# An antibody Fv against a DUF5678 domain-containing protein

The binder covers a mixed surface on a DUF5678 domain-containing protein from Nitrososphaeria: a long helical face bearing aliphatic and charged side chains, and beside it a short helix, a loop and neighbouring strands. All structures here are computed, and each outcome comes from comparing modelled interfaces, not from measurement.

Target: MPLEIVEKRDIEKLEKLKDNLDWFYSNYKYFKNYHKNQYIAIKDKRFLDKDIELEKLITRLKIKDYNDSIVIEFVY

Starting Fv: VH: EVQLLESGGGLVQPGGSLRLTCATSGFFFFLYIISWVRQAPGKGLEWVSSYDGTGSDIYYADSVKGRFTISRDNSKSTLSLHMNSLRAEDSALYFCAKSFALRRLARVLFSWGQGTLVTVSS VL: DIQMTQSPSTLSASVGDRVTITCRASQSISSYLAWYQQKPGKAPKLLIYTASTLWSGVPSRFSGSGSGTEFTLTISSLQPDDFATYYCQHPYQIPITFGQGTKVEIK

Predicted starting complex, target first:
Amino acid sequence: MPLEIVEKRDIEKLEKLKDNLDWFYSNYKYFKNYHKNQYIAIKDKRFLDKDIELEKLITRLKIKDYNDSIVIEFVY
Amino acid sequence: EVQLLESGGGLVQPGGSLRLTCATSGFFFFLYIISWVRQAPGKGLEWVSSYDGTGSDIYYADSVKGRFTISRDNSKSTLSLHMNSLRAEDSALYFCAKSFALRRLARVLFSWGQGTLVTVSS
Amino acid sequence: DIQMTQSPSTLSASVGDRVTITCRASQSISSYLAWYQQKPGKAPKLLIYTASTLWSGVPSRFSGSGSGTEFTLTISSLQPDDFATYYCQHPYQIPITFGQGTKVEIK
């Protein structure tokens, strides 16, 4: 297995996760005002779902790993 | 911006114990790796340990294995580093840092706390 | 274990200079290398991942290159904010190791 193929897949996933994380924090003021103390799920630089309880959010979205490039962050 | 906060540092005698905590509001471990990295005064960075939140795997550097352990408290959204049998060479500024659990990019440490100082001296 | 060796240990430079720092891995790590900047009393900051890709918010005067065992960090025109210590790191094989650091000082 060429390392270039493995490297490309890993890099693509990281960049999608980074984009989602960046999107979340660029909108953090909105989330703090309207969704304080909630977990926010982000995919494709868009809001996907939210919940007060992390386990409910994970179960509902069927998240197992980073294969779906979904970021979950908490609103402080 | 992700805000990691280390606490629990201090002055301790050789052979003593200390508990460091890595926390943030809303801190959680699913899909992240949290790593402890230390820096002795005037020295470089040294990886100490990691907690992989996807599989609950824990890794330690050989220099601390058997003396340091990681525990988590999901109800408080914290990760603790329990340090036992402390030695002078454990004196350092201890950082926690965050990365995505992505195989060959697993410890690209994109977010760091400010560090907590541990001094081990007589 | 993979050993990371940086050179030079200390580098004196003036604002506007082109600065090059090198990092060598004891065995091939493909392109899996990260660079960090650290200022005194502060936490490190991620600059570059996968040898050449800039992290968010990092100025374009920073660039990285290399693969296999030899890697470079270049600052094309040094700014006052760039006087700091720089570390390379391989990010996945346990134990995780950093280079010993390169301090960039005012000439």
């Amino acid at each position: 297995m060429p390392l270039e193929i493995v490297e490309k897949r890993d890099i693509e996933k990281l960049e999608k996760l980074k984009d989602n994380l960046d999107w979340f924090y660029s909108n953090y003021k909105y989330f703090k005002n309207y969704h304080k103390n909630q977990y926010i799920a982000i995919k494709d630089k868009r809001f996907l779902d939210k919940d007060i309880e992390l386990e409910k959010l994970i179960t509902r979205l069927k998240i197992k790993d980073y294969n779906d490039s979904i970021v979950i962050e908490f609103v402080y | 911006e992700v805000q990691l906060l280390e606490s629990g540092g201090g002055l301790v005698q050789p052979g003593g114990s200390l508990r460091l905590t890595c926390a943030t509001s809303g801190f959680f471990f699913f899909l992240y790796i949290i790593s402890w990295v230390r820096q002795a005064p005037g020295k470089g960075l040294e990886w100490v340990s990691s907690y992989d939140g996807t599989g609950s795997d824990i890794y330690y550097a050989d220099s601390v294995k058997g003396r340091f352990t990681i525990s988590r408290d999901n109800s408080k959204s914290t990760l603790s580093l329990h340090m036992n049998s402390l030695r002078a060479e454990d004196s350092a500024l201890y950082f926690c840092a965050k990365s995505f659990a992505l195989r060959r990019l697993a410890r690209v440490l994109f977010s760091w706390g400010q560090g907590t100082l541990v001094t081990v001296s007589s | 274990d993979i050993q990371m060796t940086q050179s030079p240990s200390t580098l004196s430079a003036s604002v506007g200079d082109r600065v090059t720092i090198t990092c060598r891995a004891s065995q091939s790590i493909s392109s899996y290398l990260a660079w960090y900047q650290q200022k005194p009393g502060k936490a490190p900051k991620l600059l570059i991942y996968t040898a050449s890709t800039l992290w968010s918010g990092v100025p374009s005067r920073f660039s990285g290159s290399g693969s296999g065992t030899e890697f470079t960090l270049t600052i094309s025109s040094l700014q006052p904010d760039d006087f700091a210590t720089y570390y390379c790191q391989h990010p996945y094989q346990i134990p995780i190791t950093f280079g010993q650091g390169t301090k960039v000082e005012i000439k």

Binder residues are marked HC (heavy chain) or LC (light chain); unmarked residues belong to the target. Numbering runs sequentially along each chain, with no antibody scheme applied. Each candidate is made from, and compared with, the best design so far, called the parent.

(1) HC F30L/Y32H ranks far lower than the parent, the starting Fv. In the parent's CDR-H1, HC F30 lies against I58 and I63, and HC Y32 hydrogen-bonds to E73. Both replacements are shorter and may fall short of these partners, but the model cannot place the candidate reliably.

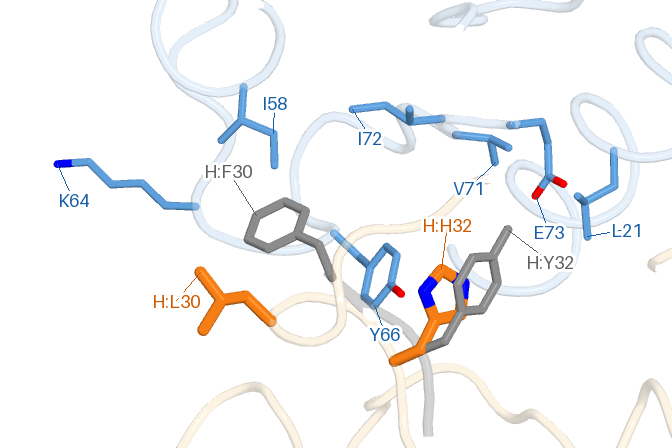
HC F30L/Y32H near target I58, I72 and E73, with old side chains gray, new ones orange and target residues blue. Dashes in these pictures mark polar contacts in a single prediction; the text counts only contacts that most of the models share.

(2) With HC Y32N/L102T, predicted affinity falls sharply. The parent's HC L102, in CDR-H3, nestles among K13, L14, L17 and Y66. Threonine offers this patch less nonpolar surface, and asparagine lacks tyrosine's reach toward E73. No dependable complex emerges to show which matters more.

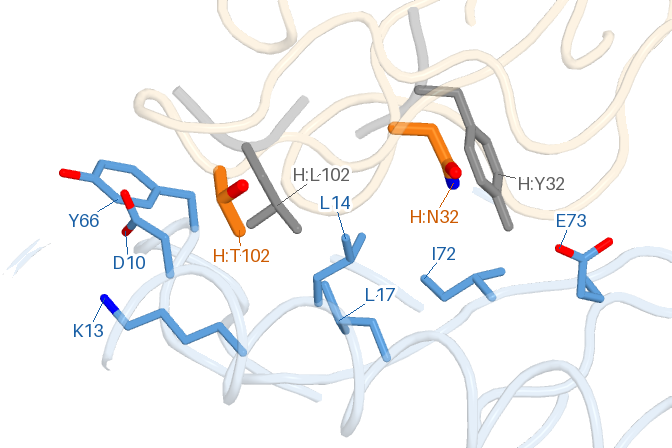
HC Y32N/L102T with target L14, L17, Y66 and E73.

(3) HC F30H/L102V with LC S31D is much less likely to bind, by the model. The heavy-chain edits reduce hydrophobic surface at both the I58 and L14 patches, while LC D31 could bring a negative charge near E7. These are only possible causes, since the binding mode is unresolved.

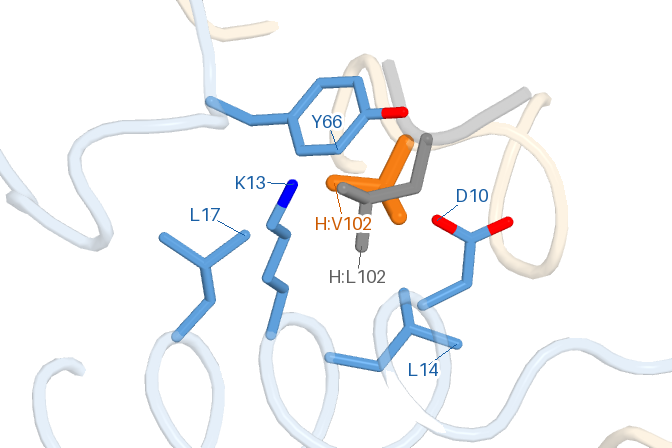
HC L102V with target K13, L14, L17 and Y66.

(4) HC L31V with LC S30K/S56D ranks lower. In the parent, HC L31 rests against D65 and Y66, its backbone bonding to the latter, while LC S30 and LC S56 hydrogen-bond to E7 and D22. An aspartate facing D22 could be repelled, though the candidate's placement is too uncertain to tell.

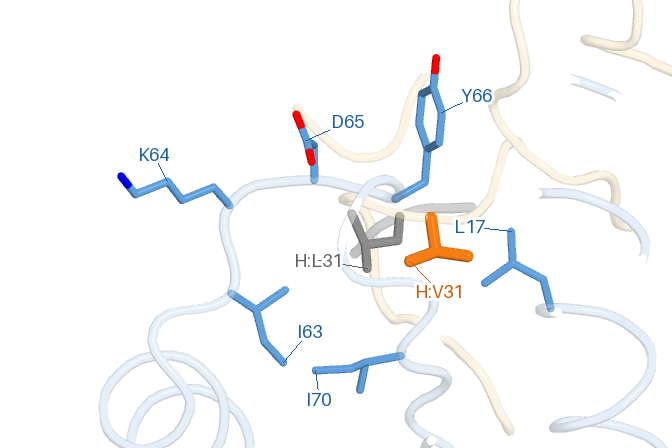
HC L31V with target I63, D65 and Y66.

(5) HC L105I leaves predicted affinity about level. The CDR-H3 leucine touches D10, I11 and L14, whereas isoleucine keeps only D10. Contacts from HC L31 and HC L102 to Y66 also lapse, perhaps offset by HC F100 reaching L21. The edit is not kept.

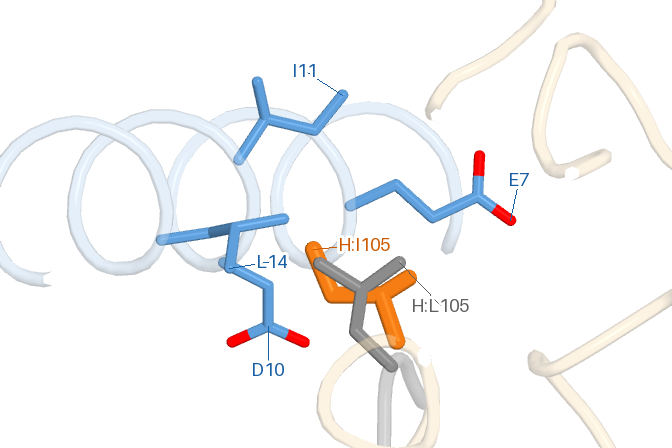
HC L105I with target D10, I11 and L14.

(6) HC F28Y/F30L/F100T is predicted to destabilize the complex severely. Three phenylalanines change at once: HC F28 against Y39, L54 and I72, HC F30 against I58 and I63, and HC F100 against L14, L17 and Y66. Lost hydrophobic contact is a plausible cause, but no trustworthy arrangement is found.

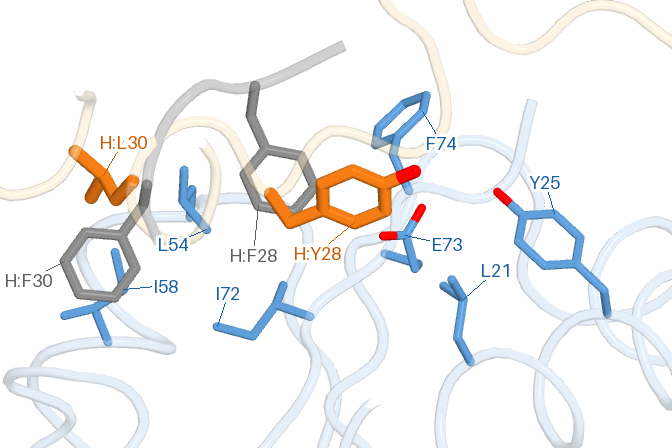
HC F28Y/F30L laid onto the parent's pose, with target L54, I58 and I72.

(7) Predicted affinity falls with HC F100M alone. Methionine retains L17 and Y66 but lets go of L14, and the binder shifts: HC F27 takes over L54 and I72 from HC F28, and HC F30 leaves I63. The broad phenyl ring appears to seat CDR-H3 on the helix better than a flexible chain does.

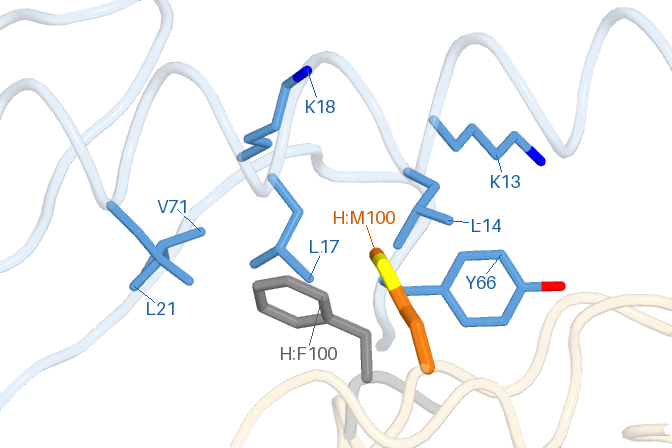
HC F100M with target L14, L17 and Y66.

(8) HC F28M/F100T/L105Y ranks far below the parent, and the model settles on no clear complex. Threonine again replaces the ring over L14 and L17, while tyrosine adds bulk where leucine meets D10, I11 and L14. The loss at HC F100 fits the previous result, but the edits cannot be separated.

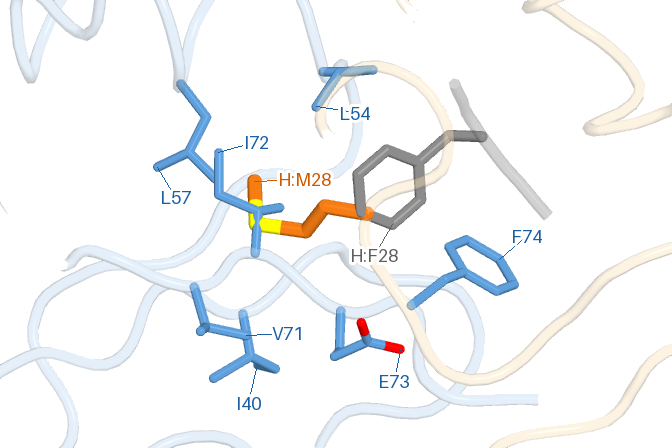
HC F28M laid onto the parent's pose, with target L54, I72 and F74.

(9) For HC Y32S/L102I/R103M, predicted affinity drops steeply. Serine is probably too short to bond to E73, isoleucine reshapes the contact with L14 and L17, and methionine removes a positive charge that only grazes D10. The candidate has no reliable pose in which to check these ideas.

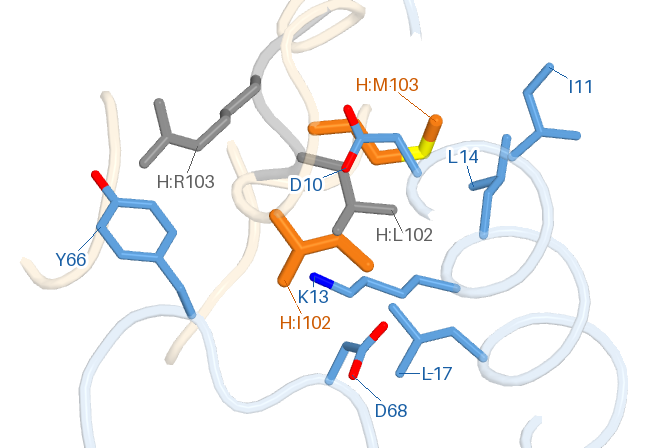
HC L102I/R103M with target D10, L14, L17 and Y66.

(10) HC L31F/F100Y with LC S56T is, by the model, far less likely to bind. Each side chain grows, adding a ring beside D65 and Y66, a hydroxyl near L14 and L17, and a methyl by D22. Crowding or a buried polar group could be responsible, although the docking remains uncertain.

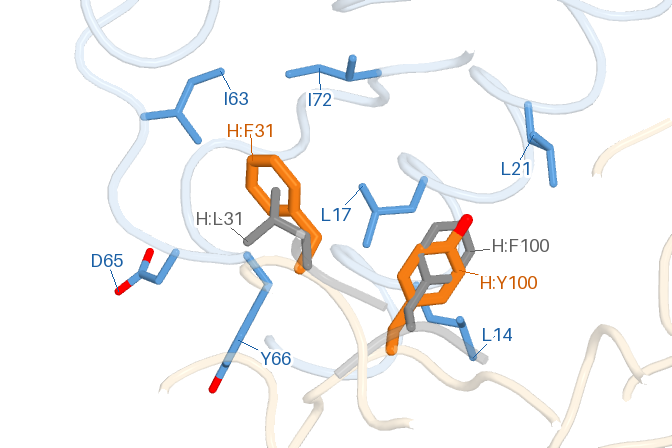
HC L31F/F100Y with target L14, L17, D65 and Y66.

(11) HC G26N ranks about the same as the parent. The glycine only brushes Y39 and F74; asparagine hydrogen-bonds to E73 and the backbone of I72, while HC F28 loses L54. New polar bonds may do little more than repay the cost of displacing water, and the starting Fv remains the parent.

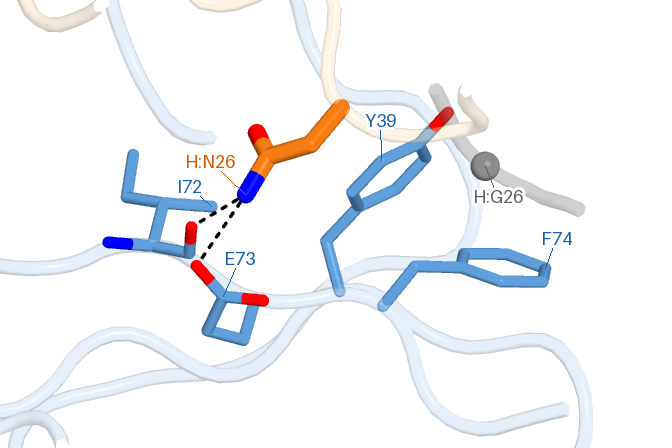
HC G26N with target Y39, I72 and E73, the old binder laid onto the new pose.

(12) HC F28G is predicted to stabilize the complex. The ring's contacts with Y39, L54 and I72 vanish, and glycine makes no lasting ones. Instead HC L31 moves from Y66 to I72, HC T54 meets D65 and HC F100 reaches K18, while HC L102 leaves Y66. Removing the ring may let CDR-H1 settle more comfortably. This candidate becomes the parent.

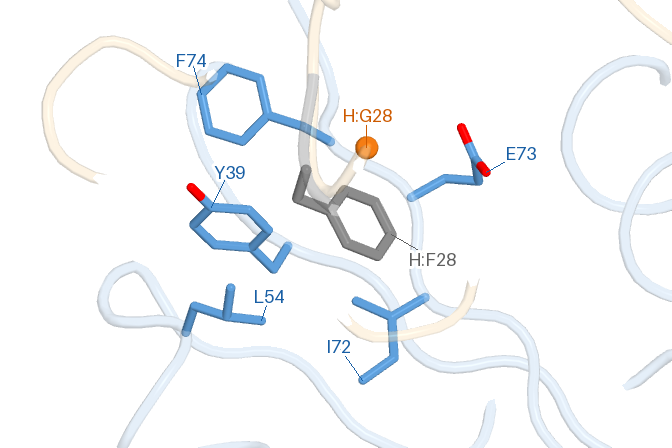
HC F28G with target Y39, L54 and I72.

(13) HC G26W/L31V ranks lower than the new parent. Tryptophan gains Y39 and I72, but valine touches Y66 in place of leucine's N67 and I72. The recently gained contacts of HC T54 with D65 and HC F100 with K18 disappear, suggesting that the pair partly undoes the new seating. Neither edit is kept.

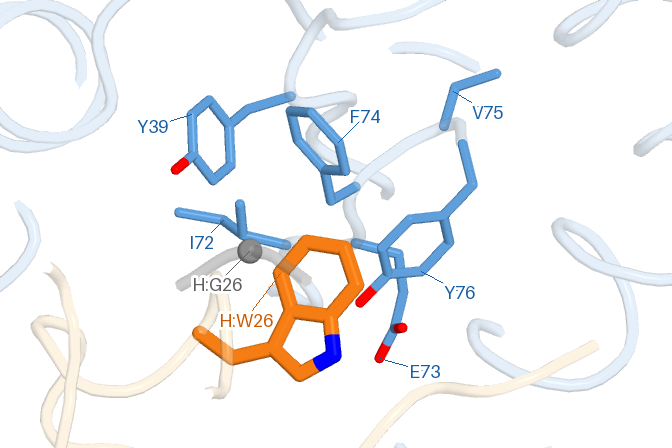
HC G26W with target Y39, I72 and F74, the old binder laid onto the new pose.

(14) With HC F30Y/L105I and LC T53R, predicted affinity rises. HC Y30 keeps I58 and cedes I63 to HC L31, while HC I105 touches D10 and L14 as leucine does in the parent. In CDR-L2, where threonine scarcely reaches E15, arginine forms a salt bridge to it and lays its stem along I11. That suits a helix mixing acidic and nonpolar groups, though no edit is shown to cause the gain alone. All three are carried forward.

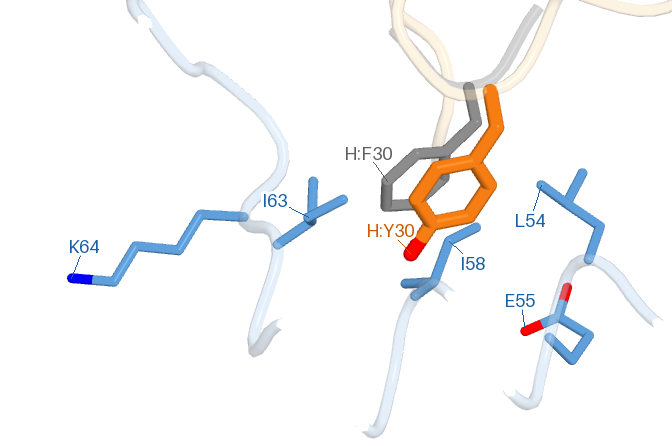
HC F30Y with target E55, I58 and I63.

(15) HC L31I with LC S30I ranks higher. HC I31 holds I63 and I72 and exchanges V71 for N67. In CDR-L1, LC I30 presses against L3 and E7, which serine only skims. HC Y32 also gains a bond to the I72 backbone, and LC W55 reaches L21. Closer packing at both ends of the interface may explain the gain, and both edits join the parent.

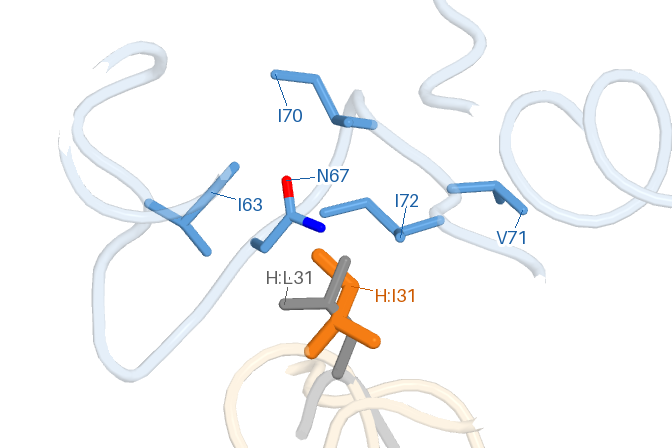
HC L31I with target I63, N67 and I72.

(16) HC Y30G with LC S31N/R53I is predicted to destabilize the complex greatly. The parent's HC Y30 lies against E55 and I58 and hydrogen-bonds to E55; glycine gives all this up. LC I53 loses the E15 salt bridge and the I11 contact, and LC N31 keeps only part of serine's bonding to E7. The losses probably add up, and the parent stands.

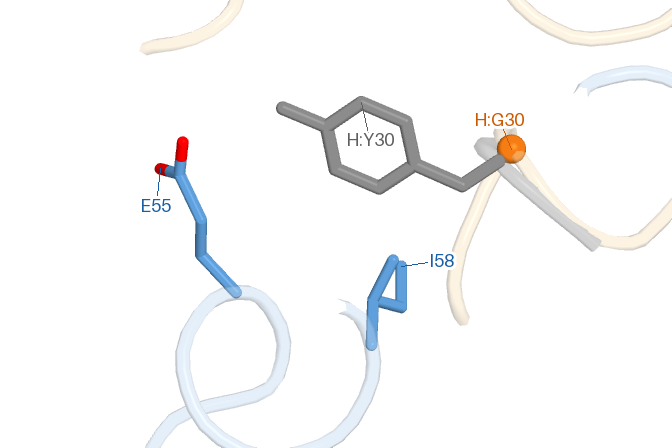
HC Y30G with target E55 and I58.

The best design is candidate 15, carrying HC F28G/F30Y/L31I/L105I and LC S30I/T53R. It ranks far higher than the starting Fv, and its interface is predicted with confidence.

Final Fv: VH: EVQLLESGGGLVQPGGSLRLTCATSGFGFYIYIISWVRQAPGKGLEWVSSYDGTGSDIYYADSVKGRFTISRDNSKSTLSLHMNSLRAEDSALYFCAKSFALRRIARVLFSWGQGTLVTVSS VL: DIQMTQSPSTLSASVGDRVTITCRASQSIISYLAWYQQKPGKAPKLLIYTASRLWSGVPSRFSGSGSGTEFTLTISSLQPDDFATYYCQHPYQIPITFGQGTKVEIK

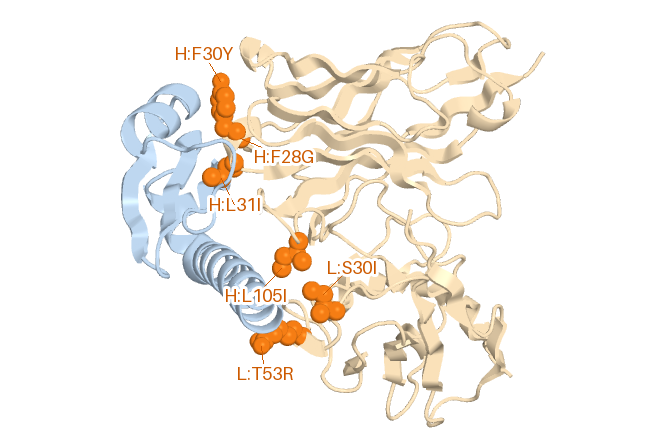
The final complex, with the target pale blue, the binder pale orange and side chains that differ from the start as orange spheres.

On the long helix, the predictions favor hydrophobic cover for L14, L17 and L21, led by phenylalanine at HC 100 and leucine at HC 102, with leucine or isoleucine at HC 105. The surrounding acids take positive or hydrogen-bonding partners: HC R104 for D10, LC R53 and LC Y49 for E15, and LC S31 and LC S56 for E7 and D22. Isoleucine at LC 30 extends the cover to L3.

On the adjoining surface, the model favors an aromatic at HC 30 against I58, isoleucine at HC 31 between I63 and I72, and HC Y32 and HC K98 engaging E73. At HC 28 it prefers glycine to phenylalanine, despite the contacts given up.

The predictions argue against replacing HC F100, shrinking the side chains at HC 30, 32 and 102, or placing acids opposite E7 and D22, although only the first is tested in isolation. Extra contacts from HC 26 bring no predicted gain in the candidates tried.